Side chains at the interface of a minibinder and a heme biosynthesis enzyme

A phenylalanine stands on one helix of the target, its aromatic ring set in a surface that mixes leucines, tyrosines and a methionine with charged side chains. The target is an enzyme of heme biosynthesis from Planctomycetaceae, or possibly one domain of it, and the binder is a helical miniprotein of 74 residues.

Target sequence: MSRLEKLKQMLQETPQDSFLRYALALELVKAGETTSGLEALDSLIADDPDYVAAYFQKAQVLAEDEQTVLAREACQAGIVAAKRVGDAHAAGEMTAFLETLED

Starting binder: SKKKELYKKTKELIKGNEGLEVEVVPNEDATAKELLEIAKRIWNAATFNPGLDLEEILETLVDSLLDVEEEENQ

In silico complex, binder last:
Amino acid sequence: MSRLEKLKQMLQETPQDSFLRYALALELVKAGETTSGLEALDSLIADDPDYVAAYFQKAQVLAEDEQTVLAREACQAGIVAAKRVGDAHAAGEMTAFLETLED
Amino acid sequence: SKKKELYKKTKELIKGNEGLEVEVVPNEDATAKELLEIAKRIWNAATFNPGLDLEEILETLVDSLLDVEEEENQ
């Protein structure tokens, strides 16, 4: 049974688990299903807007896929989310990453 | 055993996180569900610790959970 199949099986028990949804999205991207992985990250963010890691991963995936405008947008949303939950470290890391995407 | 290796990997992740409030240490008989709960605590604490490689931590946790699932399915 593949890692992807096992993550889906674990999600059947706790379908709204943000960590498992994040791990599934990451596994999809690694398998070459970048569009499905990005959709899974978007769905996770819609259901758990305070899950800061999802924004950062989305921005990194988009940047690697050369979709820089969308990567900046995801990163900016992540900075807002990080500040909302009081995570100055995540906000700082995403701010630094955002600066690499400008120009 | 793979459960012993997972236990050791989880303890290593906890040690790398000085501000982490993870009082539960997995035992050798931990199920995948119990290890998942510990992994969530480590991940949440790691998000607030800038000295950690979040991607590497996530991969280690997922691989560890998959290893436990394989043993329970046999």

All structures and outcomes here are computed, and none comes from an experiment. Each variant is compared with its parent, the best design up to that point, and mutations carry forward only when a variant becomes the new parent. The first parent is the starting binder, which has no reliable placement on the target.

Taken on its own, K40F appears to leave predicted binding unchanged. It replaces a positive charge on the binder's second helix with an aromatic ring. Neither version settles into a trustworthy pose, so there are no contacts to compare, and the parent stays.

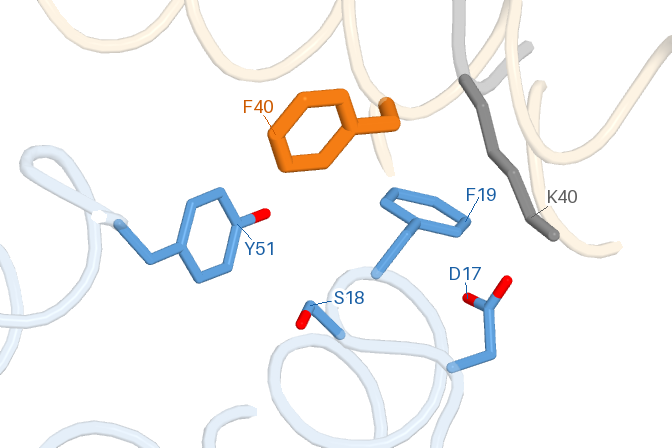
K40F near the target's D17, S18, F19 and Y51, with the old side chain gray, the new one orange and target residues blue. Each close-up shows one of several predicted models, with close polar atoms joined by dashes; some don't hold up in repeat predictions, and the text doesn't count them.

L58A, on the third helix, is predicted to be binding-neutral. Alanine trims the leucine to a methyl group, which makes no consistent contact with the target. With the parent's placement uncertain, we cannot tell what the leucine was doing.

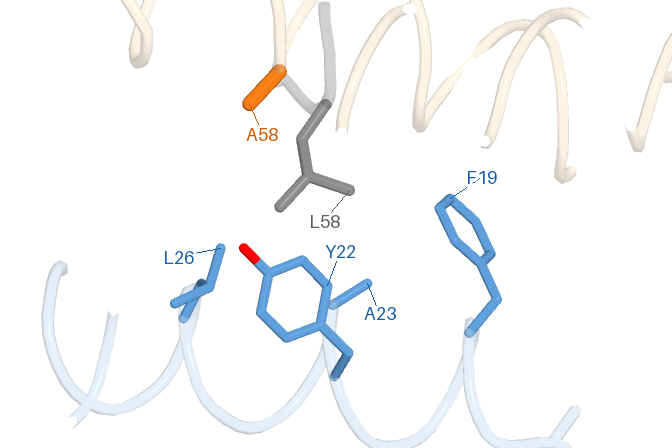
L58A beside the target's F19, Y22, A23 and L26.

Following T47K, the modelled complex is about equally stable. A short polar residue on the second helix becomes long and positively charged, but the binder's position remains unresolved, so no partner can be assigned to the lysine.

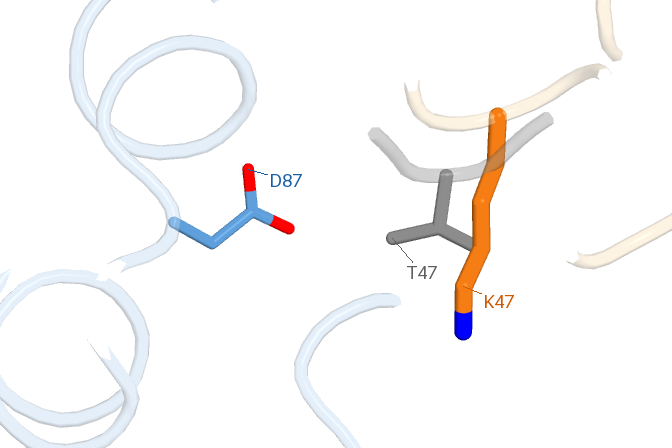
T47K with the target's D87.

Taken together, K40L and L66E appear to disfavor binding in the prediction. The second helix loses a charge, while the third exchanges a hydrophobic residue for an acid. Without a dependable pose, contacts cannot explain the loss or divide the blame. Both mutations are dropped.

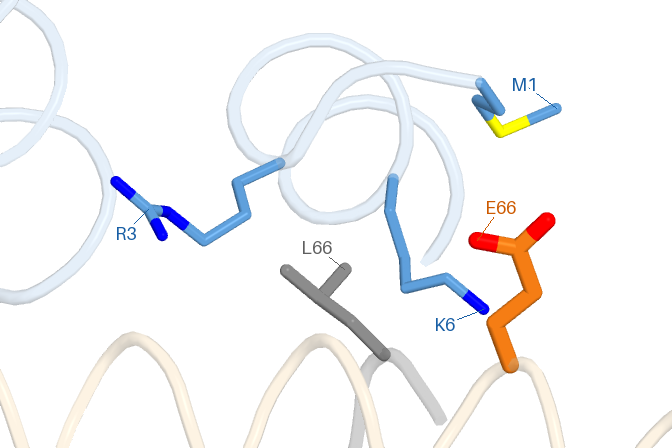
L66E near the target's M1, R3 and K6.

The pair E59V and E70Q is computed to be binding-neutral. Each removes a negative charge from the third helix. V59 only grazes the target's R3 and K30, and Q70 only grazes its K6, which may be too little contact to matter.

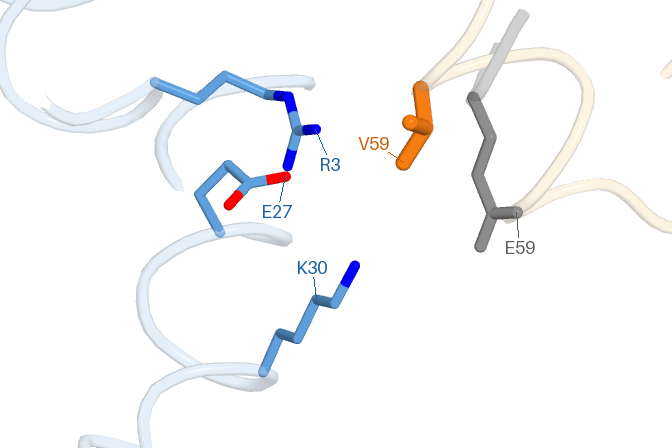
E59V with the target's R3, E27 and K30.

Following L36W, the complex is expected to be about as stable as before. Tryptophan offers a much broader hydrophobic face on the second helix, yet the binder still finds no well-defined position. The starting design remains the parent.

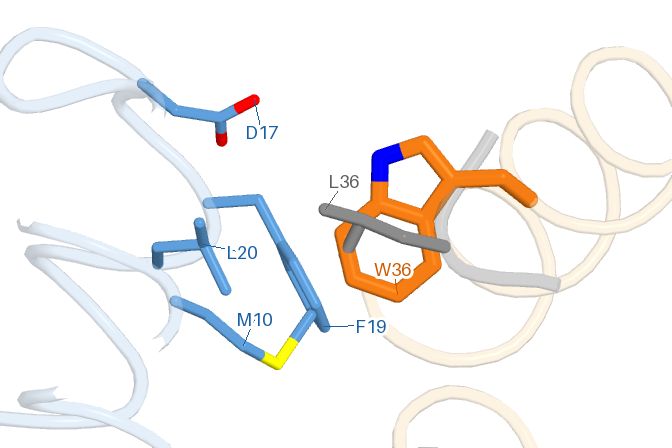
L36W among the target's M10, D17, F19 and L20.

On its own, E69F appears to favor predicted binding by a wide margin. The binder now has a credible pose, with F69 of the third helix resting against the target's Q9 and M10. Methionine's flexible, sulfur-containing side chain is a good partner for an aromatic ring, whereas glutamate is costly to remove from water. The ring probably gives this end of the helix an anchor. This variant becomes the parent.

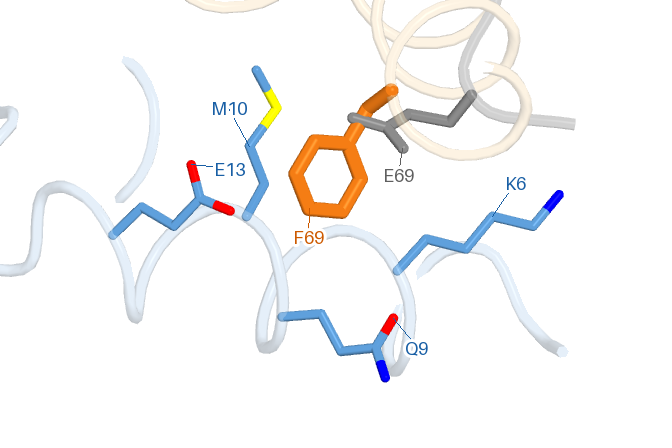
E69F beside the target's K6, Q9, M10 and E13.

L58S is binding-neutral in the model. The parent's L58 lies against the target's F19 and Y22, but the small, polar serine holds no lasting contact, and the pose shifts. The binder's L36 leaves target F19, and its K40 and E37 move away from target D17, while its F48 meets the target's V52, A53 and F56. The new contacts may offset the lost ones, so a similar outcome can hide a different interface. Leucine is retained.

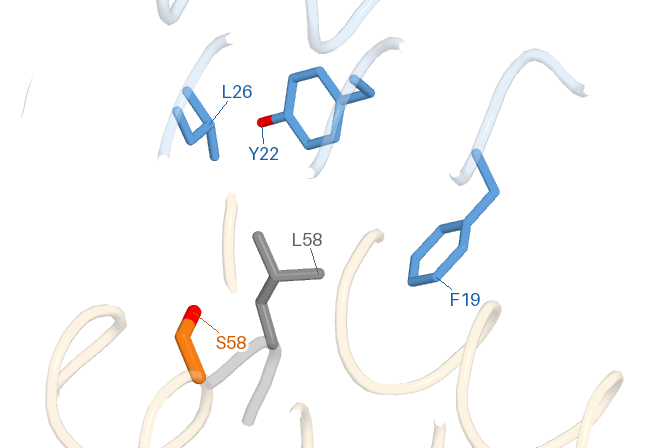
L58S with the target's F19, Y22 and L26.

Following K33L and F48K, both on the second helix, the predicted complex is far more stable. K33 only brushed the target's T14, whereas L33 packs against its E13 and T14. F48 rested on the target's D87, whereas K48 just skims D87 and H89. Packing against target R3 also passes from the binder's L66 to its V62. Closer packing at position 33 could help, as could a positive charge near an aspartate, but their effects cannot be separated. Both join E69F in the new parent.

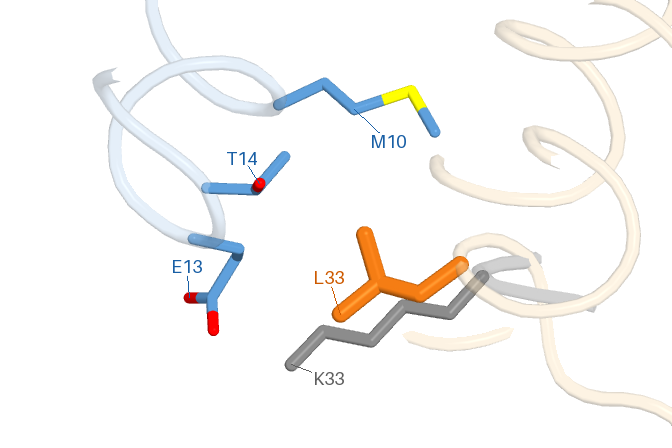
K33L near the target's M10, E13 and T14.

Taken alone, P50Y appears to disfavor modelled binding strongly. P50, in the loop between the second and third helices, sits against the target's H89, and tyrosine keeps little of that contact. The binder gains a backbone hydrogen bond between its N49 and H89, and its L52 reaches the target's A53 and F56, but these do not compensate. The bulky ring may fit poorly beside the histidine and displace the loop. The mutation is discarded.

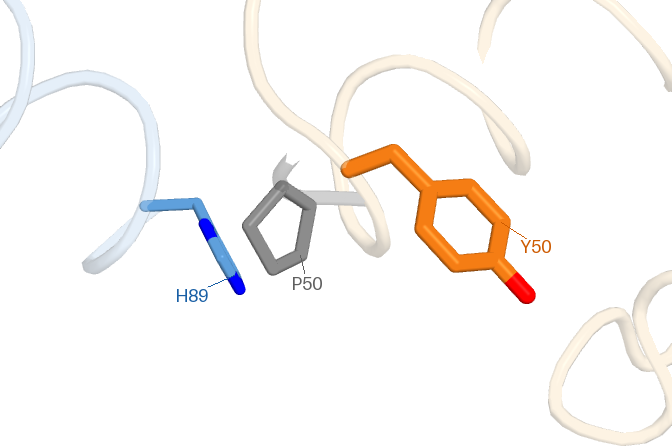
P50Y beside the target's H89.

P50H is predicted to be binding-neutral. Histidine preserves the packing against the target's H89 and adds a hydrogen bond to it, while the binder's E70 comes to rest on target K6. Proline itself is therefore replaceable, and the comparison with tyrosine suggests that the fit against H89 is what counts. The parent keeps P50.

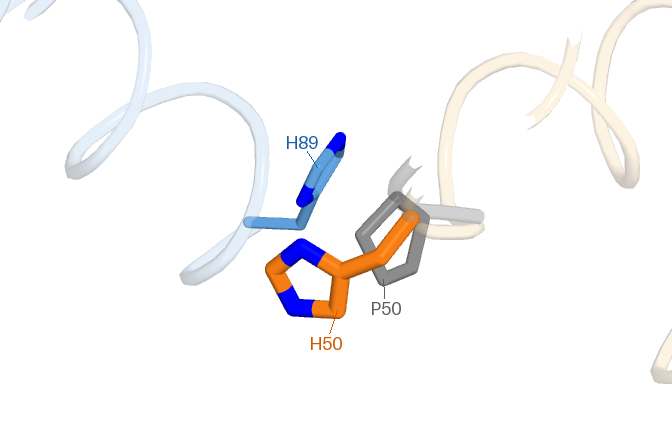
P50H beside the target's H89.

Following D63Y and L66F on the third helix, the computed complex is less stable. D63 formed a salt bridge with the target's R3, whereas Y63 leans on its K6. F66 keeps leucine's contacts with the target's K6 and M10, loses L7 and adds M1 and Q9. Elsewhere, the binder's L33, L58 and V62 lose their packing against the target's E13, Y22 and F19, respectively. New salt bridges from binder E55 to target R3 and K30, and packing of binder K48 against target H89, seem insufficient repayment. The pair is set aside.

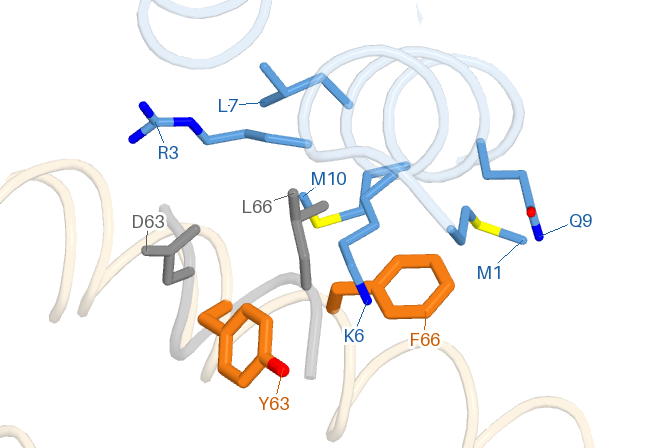
L66F and D63Y with the target's M1, R3, K6, L7, Q9 and M10.

By itself, K40V appears to weaken predicted binding greatly. In this parent K40 does two jobs: its long side chain lies along the target's D17 and F19, and its charged tip forms a salt bridge with D17. Valine keeps only the F19 contact, and the variant loses even though the binder's E37 no longer sits close to the like-charged D17. Lysine's reach and charge probably matter once the binder is docked, which may be why K40F made no difference in the poorly placed starting design.

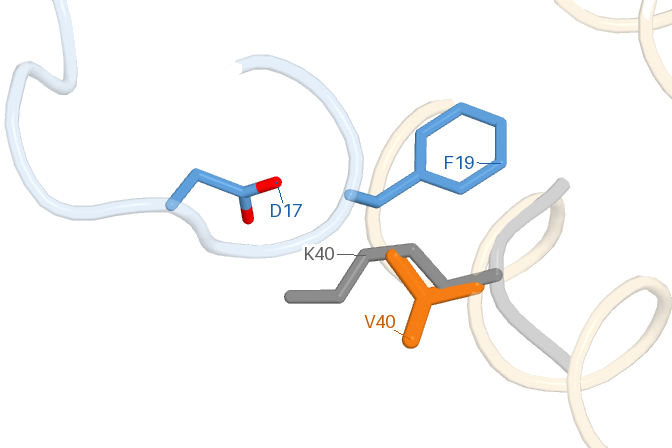
K40V with the target's D17 and F19.

L66F alone is binding-neutral in the prediction. The ring again trades the target's L7 for M1 and Q9, and the binder's L33, L58 and V62 lose the same contacts as before. Binder E55 gains a salt bridge to target K30, while binder E59 meets target R3 but also nears the like-charged E27. Since this exchange comes out even, the earlier pair's loss points to D63Y, at least alongside F66, and plausibly to the broken salt bridge. L66 stays.

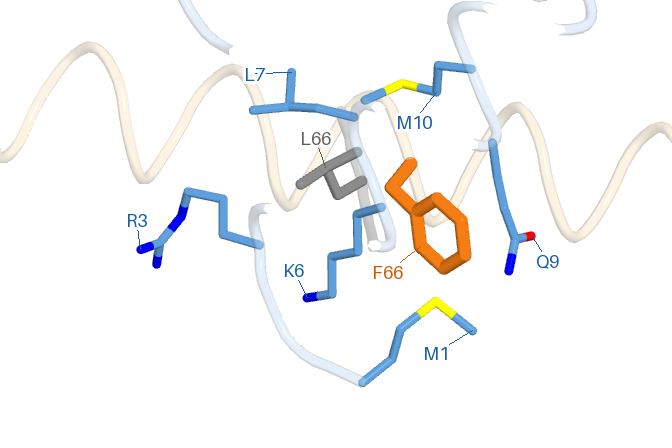
L66F among the target's M1, R3, K6, L7, Q9 and M10.

Following K2M on the first helix and L54M on the third, the modelled complex is far less stable. Neither position is in sustained contact with the target before or after, so the contacts do not explain this result. An effect on the binder's own fold is possible. Neither mutation is kept.

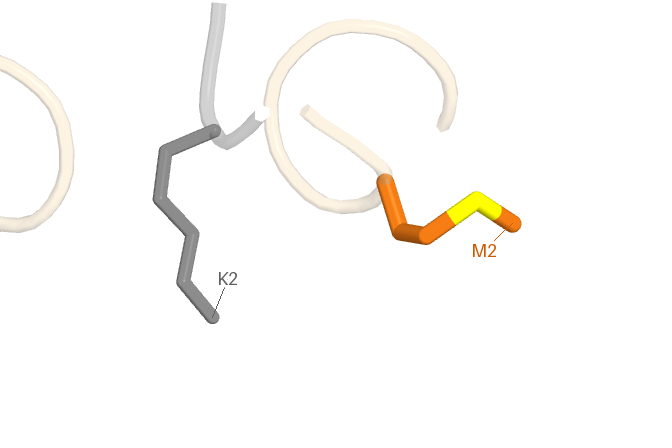
K2M, with the old binder laid onto the new pose and no target residue close enough to draw.

In isolation, A32V appears neutral for predicted binding. Both alanine and valine at this second-helix position make only glancing contact with the target's M10, and the neighboring binder residue L33 loses its contact with target E13. The extra bulk seems to buy nothing, and alanine remains.

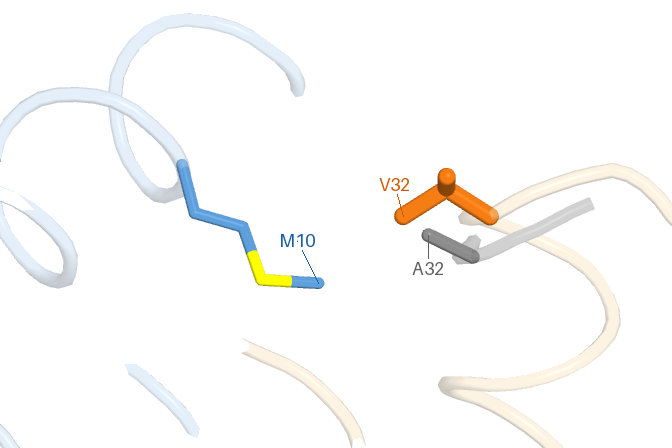
A32V near the target's M10.

The combination of W43Y and F69W is a large predicted loss for binding. On the second helix, W43 packs against the target's F19 and Y22 and hydrogen-bonds to its Y51. Tyrosine keeps both packing partners but bonds to Y22 instead. W69 retains phenylalanine's contacts with the target's Q9, M10 and E13 and adds a hydrogen bond to E13, which the binder's L33 no longer packs against. The contacts look much alike, so ring size and shape may matter, though either mutation could be responsible. Both are dropped.

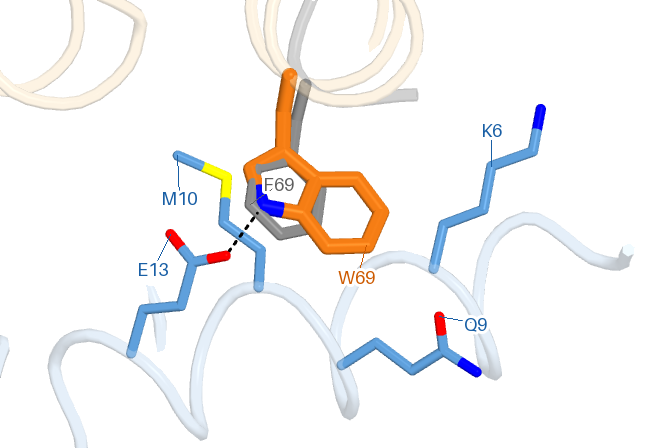
F69W beside the target's K6, Q9, M10 and E13.

Following K40Y and D63W, the complex is expected to be far less stable. The parent's salt bridges, from K40 to target D17 and from D63 to target R3, cannot form with uncharged rings, and the binder can no longer be placed reliably. This agrees with the earlier losses at these positions, although added bulk could contribute as well as missing charge. The parent is unchanged.

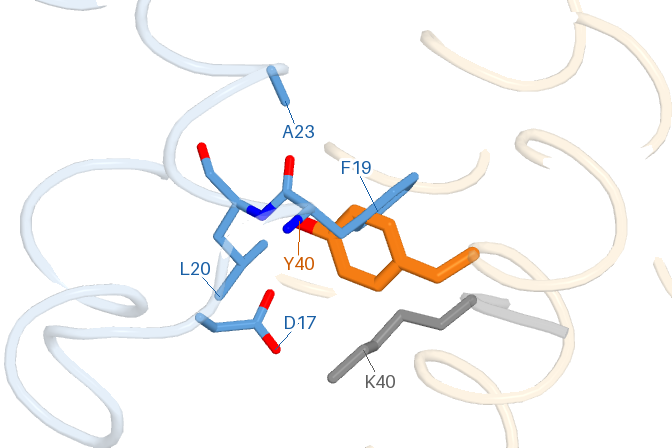
K40Y, with the variant laid onto the earlier design's pose near the target's D17, F19, L20 and A23.

Taken on its own, N49V appears to favor binding in the model. Asparagine and valine at this loop position both touch the target's H89 only lightly, so the contacts do not account for the gain. Valine branches close to the backbone and limits its freedom, which might steady the loop beside the binder's P50. The mutation is carried forward.

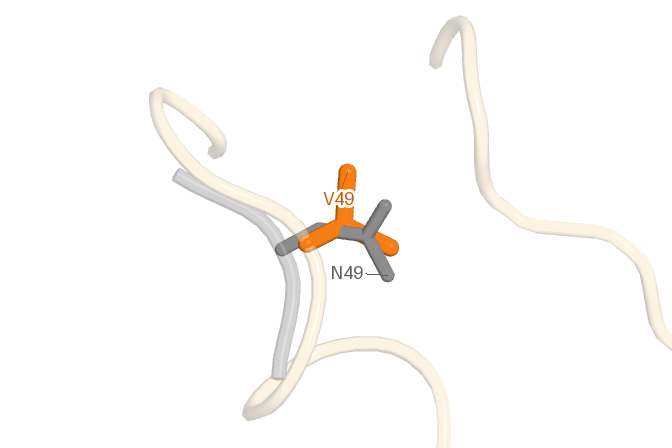
N49V, with no target residue close enough to draw.

That variant is the best design overall. It carries K33L, F48K, N49V and E69F, has a confidently modelled interface, and is predicted to bind far better than the start.

Final binder: SKKKELYKKTKELIKGNEGLEVEVVPNEDATALELLEIAKRIWNAATKVPGLDLEEILETLVDSLLDVFEEENQ

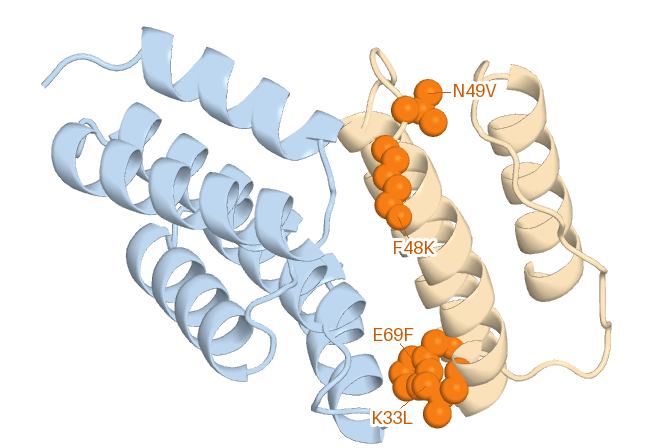
The whole final complex, with the target pale blue, the binder pale orange and side chains that differ from the start as orange spheres.

Against this target, the predictions favor two helices that cover the hydrophobic surface around its F19 and M10. The binder's L36, K40, W43, L58 and V62 gather around F19, while its L66 and F69 cover M10 and its L33 lies against the target's E13 and T14. Phenylalanine in place of glutamate at binder position 69 has the clearest individual support, and it is best kept together with tryptophan at 43. Positions 58 and 66 are more forgiving, accepting serine and phenylalanine respectively, with rearranged contacts and no gain.

Around that surface, the predictions favor complementary charges: binder K40 against target D17, and binder D63 against target R3. The final model also pairs binder E70 with target K6, though no variant isolates its value. In the binder's loop, they favor valine at 49 and a residue at 50 that fits against the target's H89, such as proline or histidine. The changes to avoid are tyrosine at 50, shortening K40 to valine, replacing the salt-bridging K40 and D63 with large rings, and resizing the aromatics at 43 and 69 together. The paired methionines at 2 and 54 are also disfavored, even though neither holds a contact with the target.